The target is pseudouridine-5'-phosphate glycosidase from Alkaliphilus metalliredigens.

Target sequence: MKNVEKYLEYAPEVKKAIAEGRPIVALESTIISHGMPYPQNVETAKKVEDMIREGGAVPATIAIVKGKIKVGLTEEELMFLGQSKDVVKASRRDLPLIIAKELNGATTVASTMIIAALAGIKVFVTGGIGGVHRGAQETLDISADLMELAQTNVAVVCAGVKSILDIGLTLEVLETHGVPIVGYQTEDFPAFYTRKSGYGVDYAVANVEELARALKAKWDLDLKGGVVVANPIPEAYAMDEALITQAIDEAVQEAAAKGIQGKETTPFLLTKIKEITEGKSLESNIELVFNNAKIGAELAVALHRLS

Starting binder: DAGLRDMEDMIELLQEEVEYHEEVVRRGGDSGEVDEAEFMVILSRLLQRLLREKRAEYIRRKQ

The two are predicted to dock like this:
């Protein structure tokens, strides 16, 4: 504890929350680097933080600024990071060197979990976690996030993993390490943009109180490691097969009406589908993080009540 | 027959989209660009599956 303090700097709001014994929710700093220009990136980050405050918890966005680990960012620090081009990706292996070199770092899920735990923060909200990459049987390309979940006592509220990853192998690695995969009011493991992946969760929980009791039991028993709290993207923002099918049919009708035929039909349809889906990636990313922030704040409050 | 070939051509072009965007993800860099590329891989694979399902239905109706 004492050795850690020289590396950590707390935003005033977080420092006050620790002193007053208030519930705190960690956020990763990639929230301010999601493909939006300044100042929209900072404004979105503030909205996520405000949603956590409205839920009764204190937000702690985690980053590294000039070699100092920041637990919670001031508005000035948010604006600095939101405008900076000199922010490196910081995972577990990067932390000592980023500190020594006095660099700026945007923390991954793994490093955010580490720093949250060092600060005594038990609930972390993100969009999704990393996983096993396709072909990992040959490449061993596995995210450090999974190893951190195996050992670090932080509950991660997320919308699962993207289907670009090998979801089945990701779940197998988590099972091997004894990491509970808990569905929030669902038995389906979500795949970030979709509410379902074809895989199940280990347990569904009905509410944050039930989940908080499980977390307390886990850590009271010294069962080290985190929990994946899989909270599906709201249906309104999910990738919808029926909607995509309708868009295909409409694009085909438009091609016919315009006299587009033969070899020209395929490029036309691709162009129309890309137009219809433009901006959906960003919208879905933002909305699922908002949804996770709501549940994460409620969980942090429920867990705090049990202490 | 021409309908089947059009669907197969689309599936092949979507595979090129998948491969292009997988390379963008592999290279890394700007997180927004990487996130968009990941979305495009996922969308392209979904479109391939839906087109394969439509092709299968088309074949059944021809029997």
């Amino acid at each position: 504890m004492k050795n850690v303090e020289k590396y950590l700097e707390y935003a005033p709001e977080v420092k006050k929350a620790i002193a007053e014994g208030r519930p705190i929710v960690a956020l990763e700093s990639t929230i301010i680097s999601h493909g939006m220009p300044y100042p929209q990136n900072v404004e979105t980050a503030k909205k996520v933080e405000d949603m956590i405050r409205e839920g009764g918890a204190v937000p702690a966005t985690i980053a590294i600024v000039k070699g100092k680990i920041k637990v919670g960012l001031t508005e000035e620090e948010l604006m600095f990071l939101g405008q900076s081009k000199d922010v490196v990706k910081a995972s577990r292996r990067d932390l000592p060197l980023i500190i020594a070199k006095e660099l700026n770092g945007a923390t991954t899920v793994a490093s955010t979990m580490i720093i949250a735990a060092l600060a005594g923060i038990k609930v972390f909200v993100t969009g999704g976690i990393g996983g096993v990459h396709r072909g990992a049987q040959e490449t061993l390309d596995i995210s450090a996030d999974l190893m951190e979940l195996a050992q670090t006592n932080v509950a991660v509220v997320c919308a699962g993993v993207k289907s670009i990853l090998d979801i089945g192998l990701t779940l197998e690695v988590l099972e091997t390490h004894g990491v509970p995969i808990v569905g929030y009011q669902t038995e389906d493991f979500p795949a970030f943009y979709t509410r379902k992946s074809g895989y199940g969760v280990d347990y569904a929980v009905a509410n944050v109180e039930e989940l908080a009791r499980a977390l307390k039991a886990k850590w009271d028993l010294d069962l080290k490691g985190g929990v994946v709290v899989a909270n599906p993207i709201p249906e309104a923002y999910a990738m919808d097969e029926a909607l995509i099918t309708q868009a295909i049919d409409e694009a085909v009708q438009e091609a016919a009406a315009k006299g587009i035929q033969g070899k020209e039909t395929t490029p036309f349809l691709l162009t129309k589908i890309k137009e219809i889906t433009e901006g959906k990636s960003l919208e879905s990313n933002i909305e699922l993080v908002f949804n996770n922030a709501k549940i994460g704040a409620e969980l942090a409050v429920a867990l705090h009540r049990l202490s | 027959d021409a309908g089947l070939r059009d669907m197969e051509d689309m599936i092949e072009l979507l595979q090129e989209e998948v491969e292009y965007h997988e390379e963008v993800v592999r290279r890394g860099g700007d997180s927004g660009e990487v996130d968009e590329a990941e979305f495009m891989v996922i969308l392209s694979r979904l479109l391939q599956r839906l087109l394969r399902e439509k092709r299968a239905e088309y074949i059944r109706r021809k029997q």

All structures and outcomes here are computed by a structure prediction model that scores the interface, and none is confirmed by experiment.

Trial 1 applies p.Leu14Lys + p.Glu38Ile to the starting binder, the first template. Binder Leu14 rests against target Leu270, while binder Glu38 touches target Ile164 and forms a salt bridge with Lys162. The variant is predicted to bind far more weakly and is discarded. The model cannot place it reliably. Putting a charge beside a leucine or losing the salt bridge could be responsible.

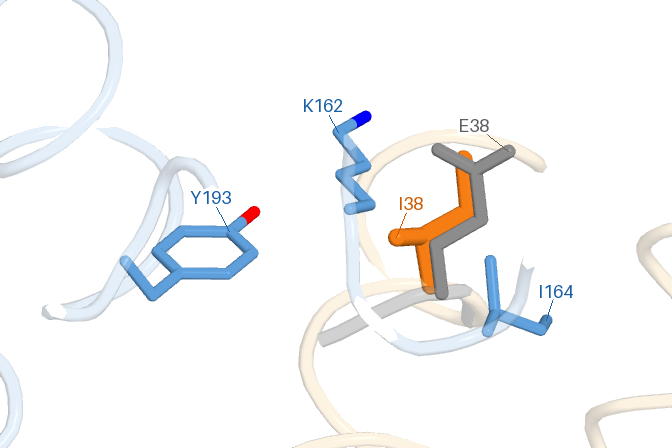
The binder's p.Glu38Ile is overlaid on the template's pose near target Lys162, Ile164 and Tyr193, with the old side chain gray, the new one orange and target residues blue. Dashes in these pictures mark polar contacts in a single prediction; a bond that most other predictions lack is treated as absent in the text.

Trial 2 makes p.Arg45Pro in the binder's second helix, where the arginine lies against the like-charged target Arg134. This design greatly underperforms in silico and is dropped. No dependable pose emerges. Proline lacks the backbone hydrogen-bond donor a helix needs, and the disruption probably outweighs any relief from repulsion.

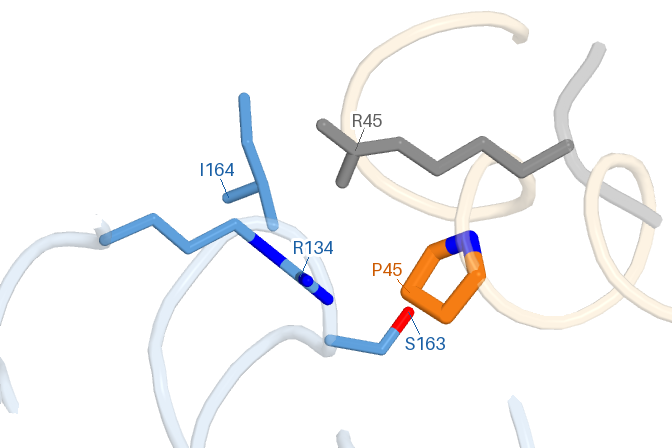
The binder's p.Arg45Pro is overlaid on the template's pose beside target Arg134, Ser163 and Ile164.

Trial 3 tests p.Glu36Met + p.Glu38Gly. Binder Glu36 only grazes target Ser281, whereas Glu38 engages target Lys162 and Ile164. The pair is inferior by the score, so the template stands. Its placement is uncertain. Glycine may cost both packing and helix stability, though the methionine could also contribute.

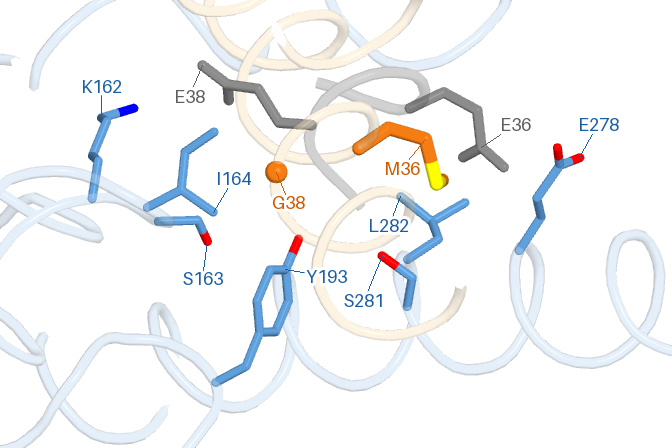
The binder's p.Glu36Met + p.Glu38Gly appears with target Lys162, Ile164 and Ser281.

Trial 4, p.Phe39Trp, alters a binder ring nestled among target Tyr193, Met239, Thr277 and Ser281. By the model, the variant is less likely to bind, and it is set aside. Its contacts cannot be read with confidence, but tryptophan's double ring may be too large for this pocket.

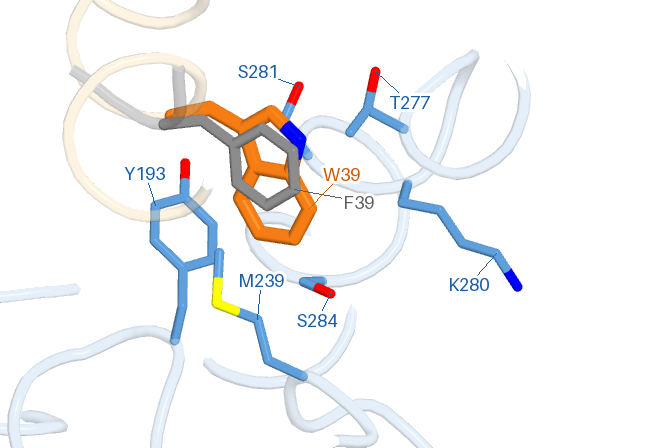
The binder's p.Phe39Trp is shown among target Tyr193, Met239, Thr277 and Ser281.

In trial 5, p.Lys54Ile replaces the binder lysine that forms a salt bridge with target Asp249. Predicted binding is weaker, and the lysine stays. The variant has no reliable pose. A plausible cause is that isoleucine offers the aspartate no complementary charge.

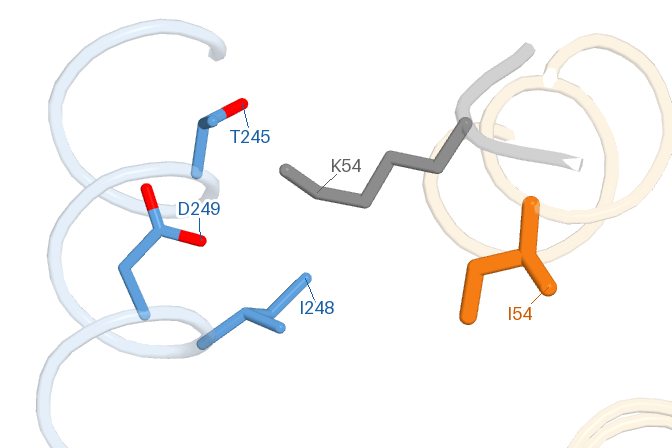
The binder's p.Lys54Ile is overlaid on the template's pose near target Thr245, Ile248 and Asp249.

Trial 6 introduces p.Ile42Phe where the binder's isoleucine meets target Lys162, Tyr193 and Met239. It outperforms the template in silico and replaces it. The new ring contacts target Tyr193, Thr194 and Met239, and its broad, flat face probably covers this patch better. Elsewhere, binder Lys54 gains contact with target Ile248, while binder Val41 and Leu46 lose target Ile164 and Met239, respectively.

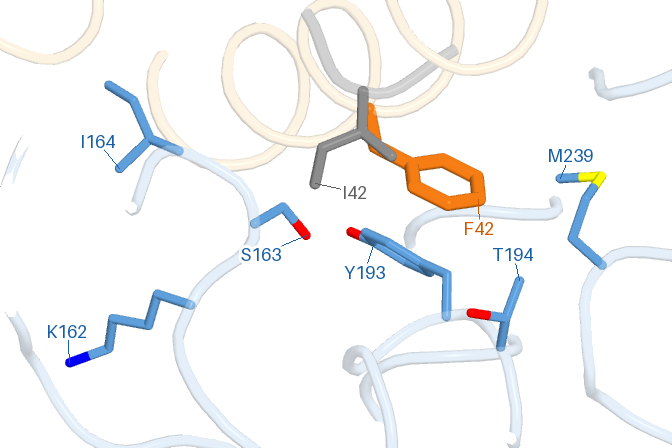
The binder's p.Ile42Phe is drawn with target Lys162, Tyr193, Thr194 and Met239.

Trial 7 combines p.Asp6Val + p.Asp35Met. In the current template, binder Asp6 just brushes target Gly262, and binder Asp35 lightly touches target His34, Gly35 and Ser281. The variant is predicted to bind more tightly, and both substitutions carry forward. Val6, in the first helix, settles against target Val252, Ala255 and Ala256, while Met35 reaches target Pro37, Leu282 and Asn285. Binder Asp9 also gains a hydrogen bond to the backbone of target Gly262. Trading loosely engaged charges for nonpolar packing likely helps, although neither substitution can be credited alone.

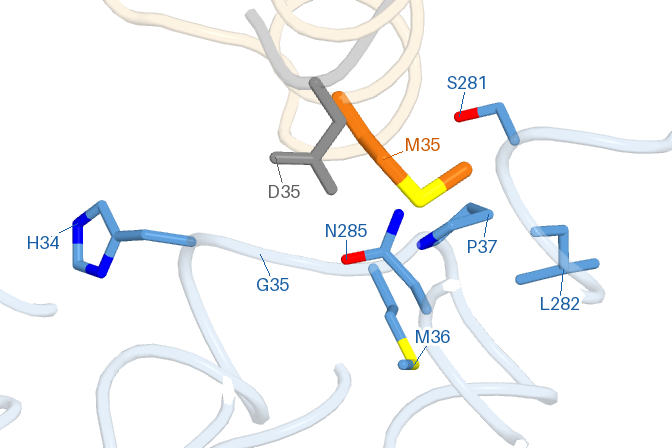
The binder's p.Asp35Met appears with target His34, Pro37, Leu282 and Asn285.

Trial 8 makes p.Met10His + p.Leu51Val. Binder Met10 lies among target Ala251, Val252, Thr265 and Leu269, with a backbone hydrogen bond to Thr266, and binder Leu51 touches target Ile248. The result is far inferior by the score and is not kept. His10 touches target Thr265 and hydrogen-bonds to Thr266 but loses the nonpolar partners. Val51 makes no consistent contact, and binder Val6 leaves its patch. Together, a more polar residue and a shorter one seem to loosen the hydrophobic packing.

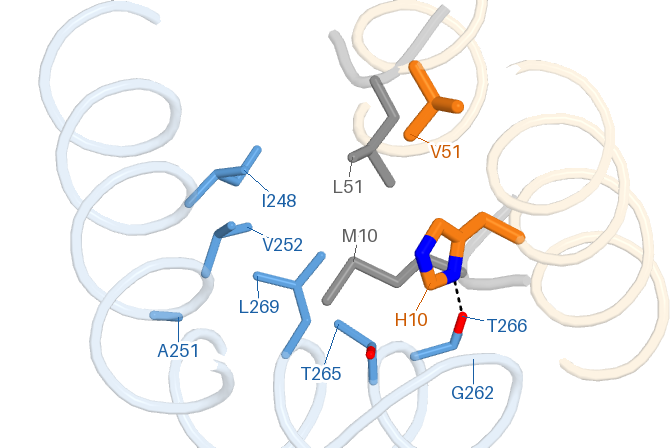
The binder's p.Met10His + p.Leu51Val is shown with target Ile248, Val252, Thr265, Thr266 and Leu269.

Trial 9 tests p.Glu17Gln + p.Leu47Lys. Binder Glu17 skims target Thr266 and Leu270, while binder Leu47 sits against target Ile248, Leu269 and Ile273. The model rates this variant much less likely to bind, leaving the template unchanged. It finds no convincing placement. Burying lysine's charge among hydrophobic side chains is the likelier cause, though that substitution is not tested alone.

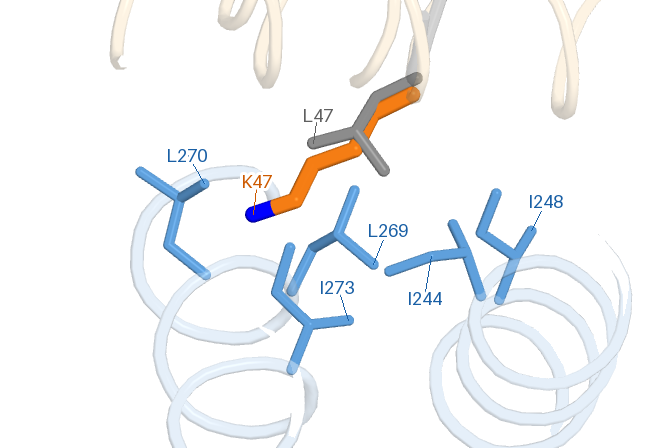
The binder's p.Leu47Lys is overlaid on the template's pose beside target Ile248, Leu269 and Ile273.

Trial 10, p.Glu17Lys + p.Phe42Tyr, changes the same peripheral glutamate and the binder ring that lies on target Tyr193, Thr194 and Met239. Predicted binding is about the same, and the template is retained. Tyr42 keeps those partners, and Lys17 only grazes target Leu270. This suggests that either ring fits and that the charge at binder position 17 matters little, unless opposing effects cancel.

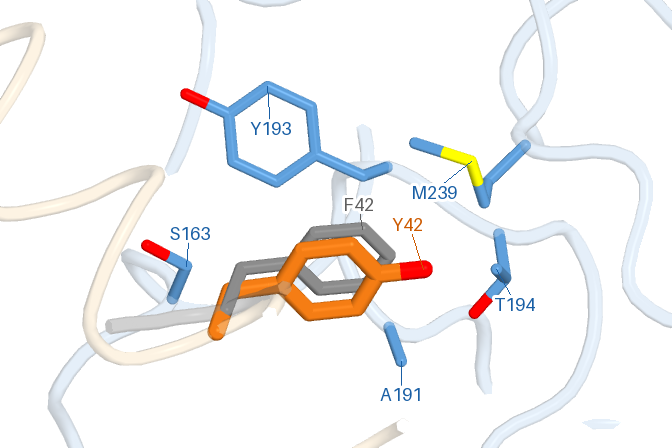
The binder's p.Phe42Tyr is drawn with target Tyr193, Thr194 and Met239.

Trial 11 uses p.Arg45Trp to replace the binder arginine next to target Arg134. The variant performs on a par with the template in silico and is not adopted. Trp45 lies against target Arg134 and Ile164, while binder Phe42 trades target Met239 for Ser163 and binder Glu38 loses a backbone hydrogen bond to that serine. Gains and losses may balance. Arginine thus seems dispensable, which supports a backbone explanation for the proline result.

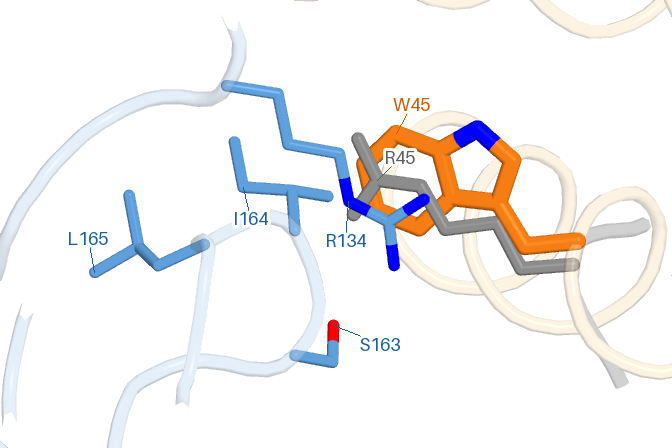
The binder's p.Arg45Trp appears beside target Arg134, Ser163 and Ile164.

Trial 12 pairs p.Val6Lys + p.Leu14Val. Binder Val6 covers target Val252, Ala255 and Ala256, and binder Leu14 now rests on target Thr266. Much weaker binding is predicted, so neither substitution is kept. Val14 still reaches that threonine, but Lys6 finds no stable partner, and binder Met7 and Asp9 lose target Val252 and Gly262, respectively. The pattern suggests that lysine suits this nonpolar patch poorly, without excluding a cost from Val14.

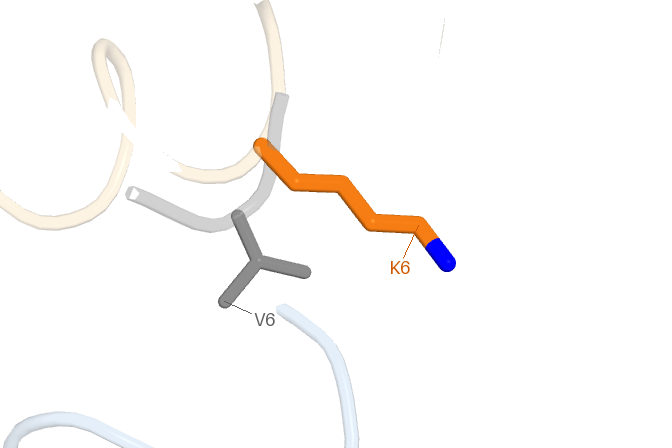
The binder's p.Val6Lys is shown with the template overlaid on the variant's pose and no target residue close enough to draw.

Trial 13 makes p.Ser31Leu + p.Glu38His. Binder Ser31 touches target His34 and hydrogen-bonds to the backbone of Met36. Binder Glu38 now contacts target Ile164 and makes a backbone hydrogen bond to Ser163. By the score there is little difference, and the template stays. Leu31 gives up its hydrogen bond and lies against target Ser33 and His34. His38 keeps the glutamate's contacts, adding packing with target Lys162 and further hydrogen bonding to Ser163. A negative charge at binder position 38 therefore appears unnecessary in this template.

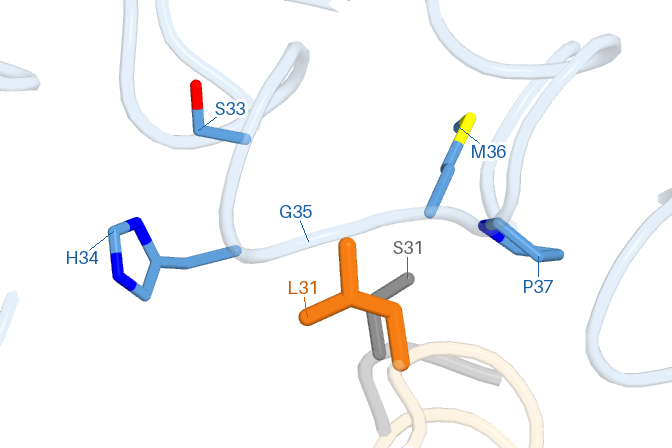
The binder's p.Ser31Leu is drawn with target Ser33, His34 and Met36.

Trial 14 tests p.Gly3Glu + p.Val41Leu. Binder Gly3 scarcely reaches target Val252 and Ala256, and binder Val41 touches target Ile164. The pair is superior by the score and becomes the template. Glu3 lies along target Val252, Gln253 and Ala256, and Leu41 spans target Ser163 and Ile164, although binder Met10 and Glu38 lose their backbone hydrogen bonds to the target. Both new residues reach farther and favor helices more than their predecessors, which may explain the shared gain.

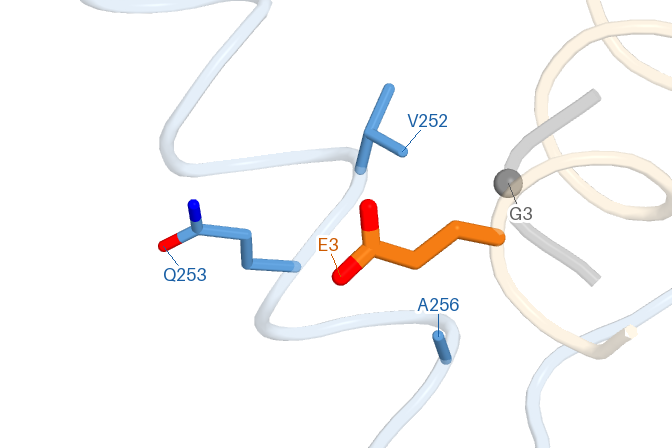
The binder's p.Gly3Glu appears with target Val252, Gln253 and Ala256.

The best design overall carries p.Gly3Glu + p.Asp6Val + p.Asp35Met + p.Val41Leu + p.Ile42Phe. It far outperforms the starting binder in silico, and its interface is confidently predicted.

Final sequence: DAELRVMEDMIELLQEEVEYHEEVVRRGGDSGEVMEAEFMLFLSRLLQRLLREKRAEYIRRKQ

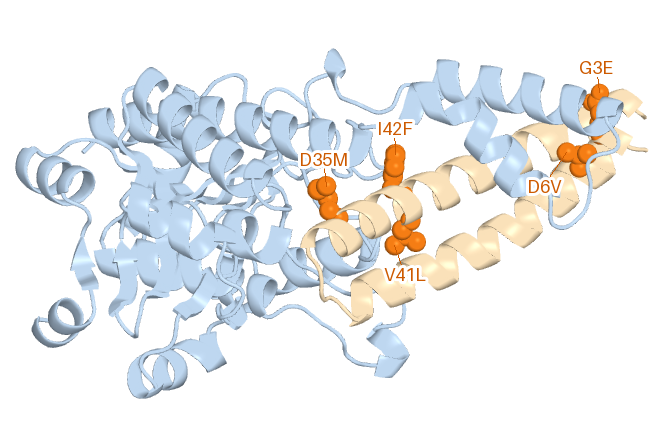
The whole complex shows the target in pale blue and the binder in pale orange, with side chains that differ from the start as orange spheres.

Against this target, the predictions favor well-fitted nonpolar side chains on both binder helices. On the first, Val6 and Met10 cover the surface around target Val252, Ala255 and Leu269. On the second, Leu47 meets target Ile248 and Ile273, while binder positions 39 and 42 share target Tyr193 and Met239. Phenylalanine is preferred over tryptophan at 39, and phenylalanine, or apparently tyrosine, over isoleucine at 42. Binder Met35 is favored together with Val6, as is Glu3 with Leu41, and Lys54 is worth keeping opposite target Asp249.

Binder positions 17, 31, 38 and 45 accept some variation, although isoleucine or glycine at 38, like lysine or valine at 14, appears only in underperforming pairs. The predictions argue against proline within the second helix and, on the less certain evidence of paired substitutions, against charged or polar residues at binder positions 6, 10 and 47 or a shorter side chain at 51.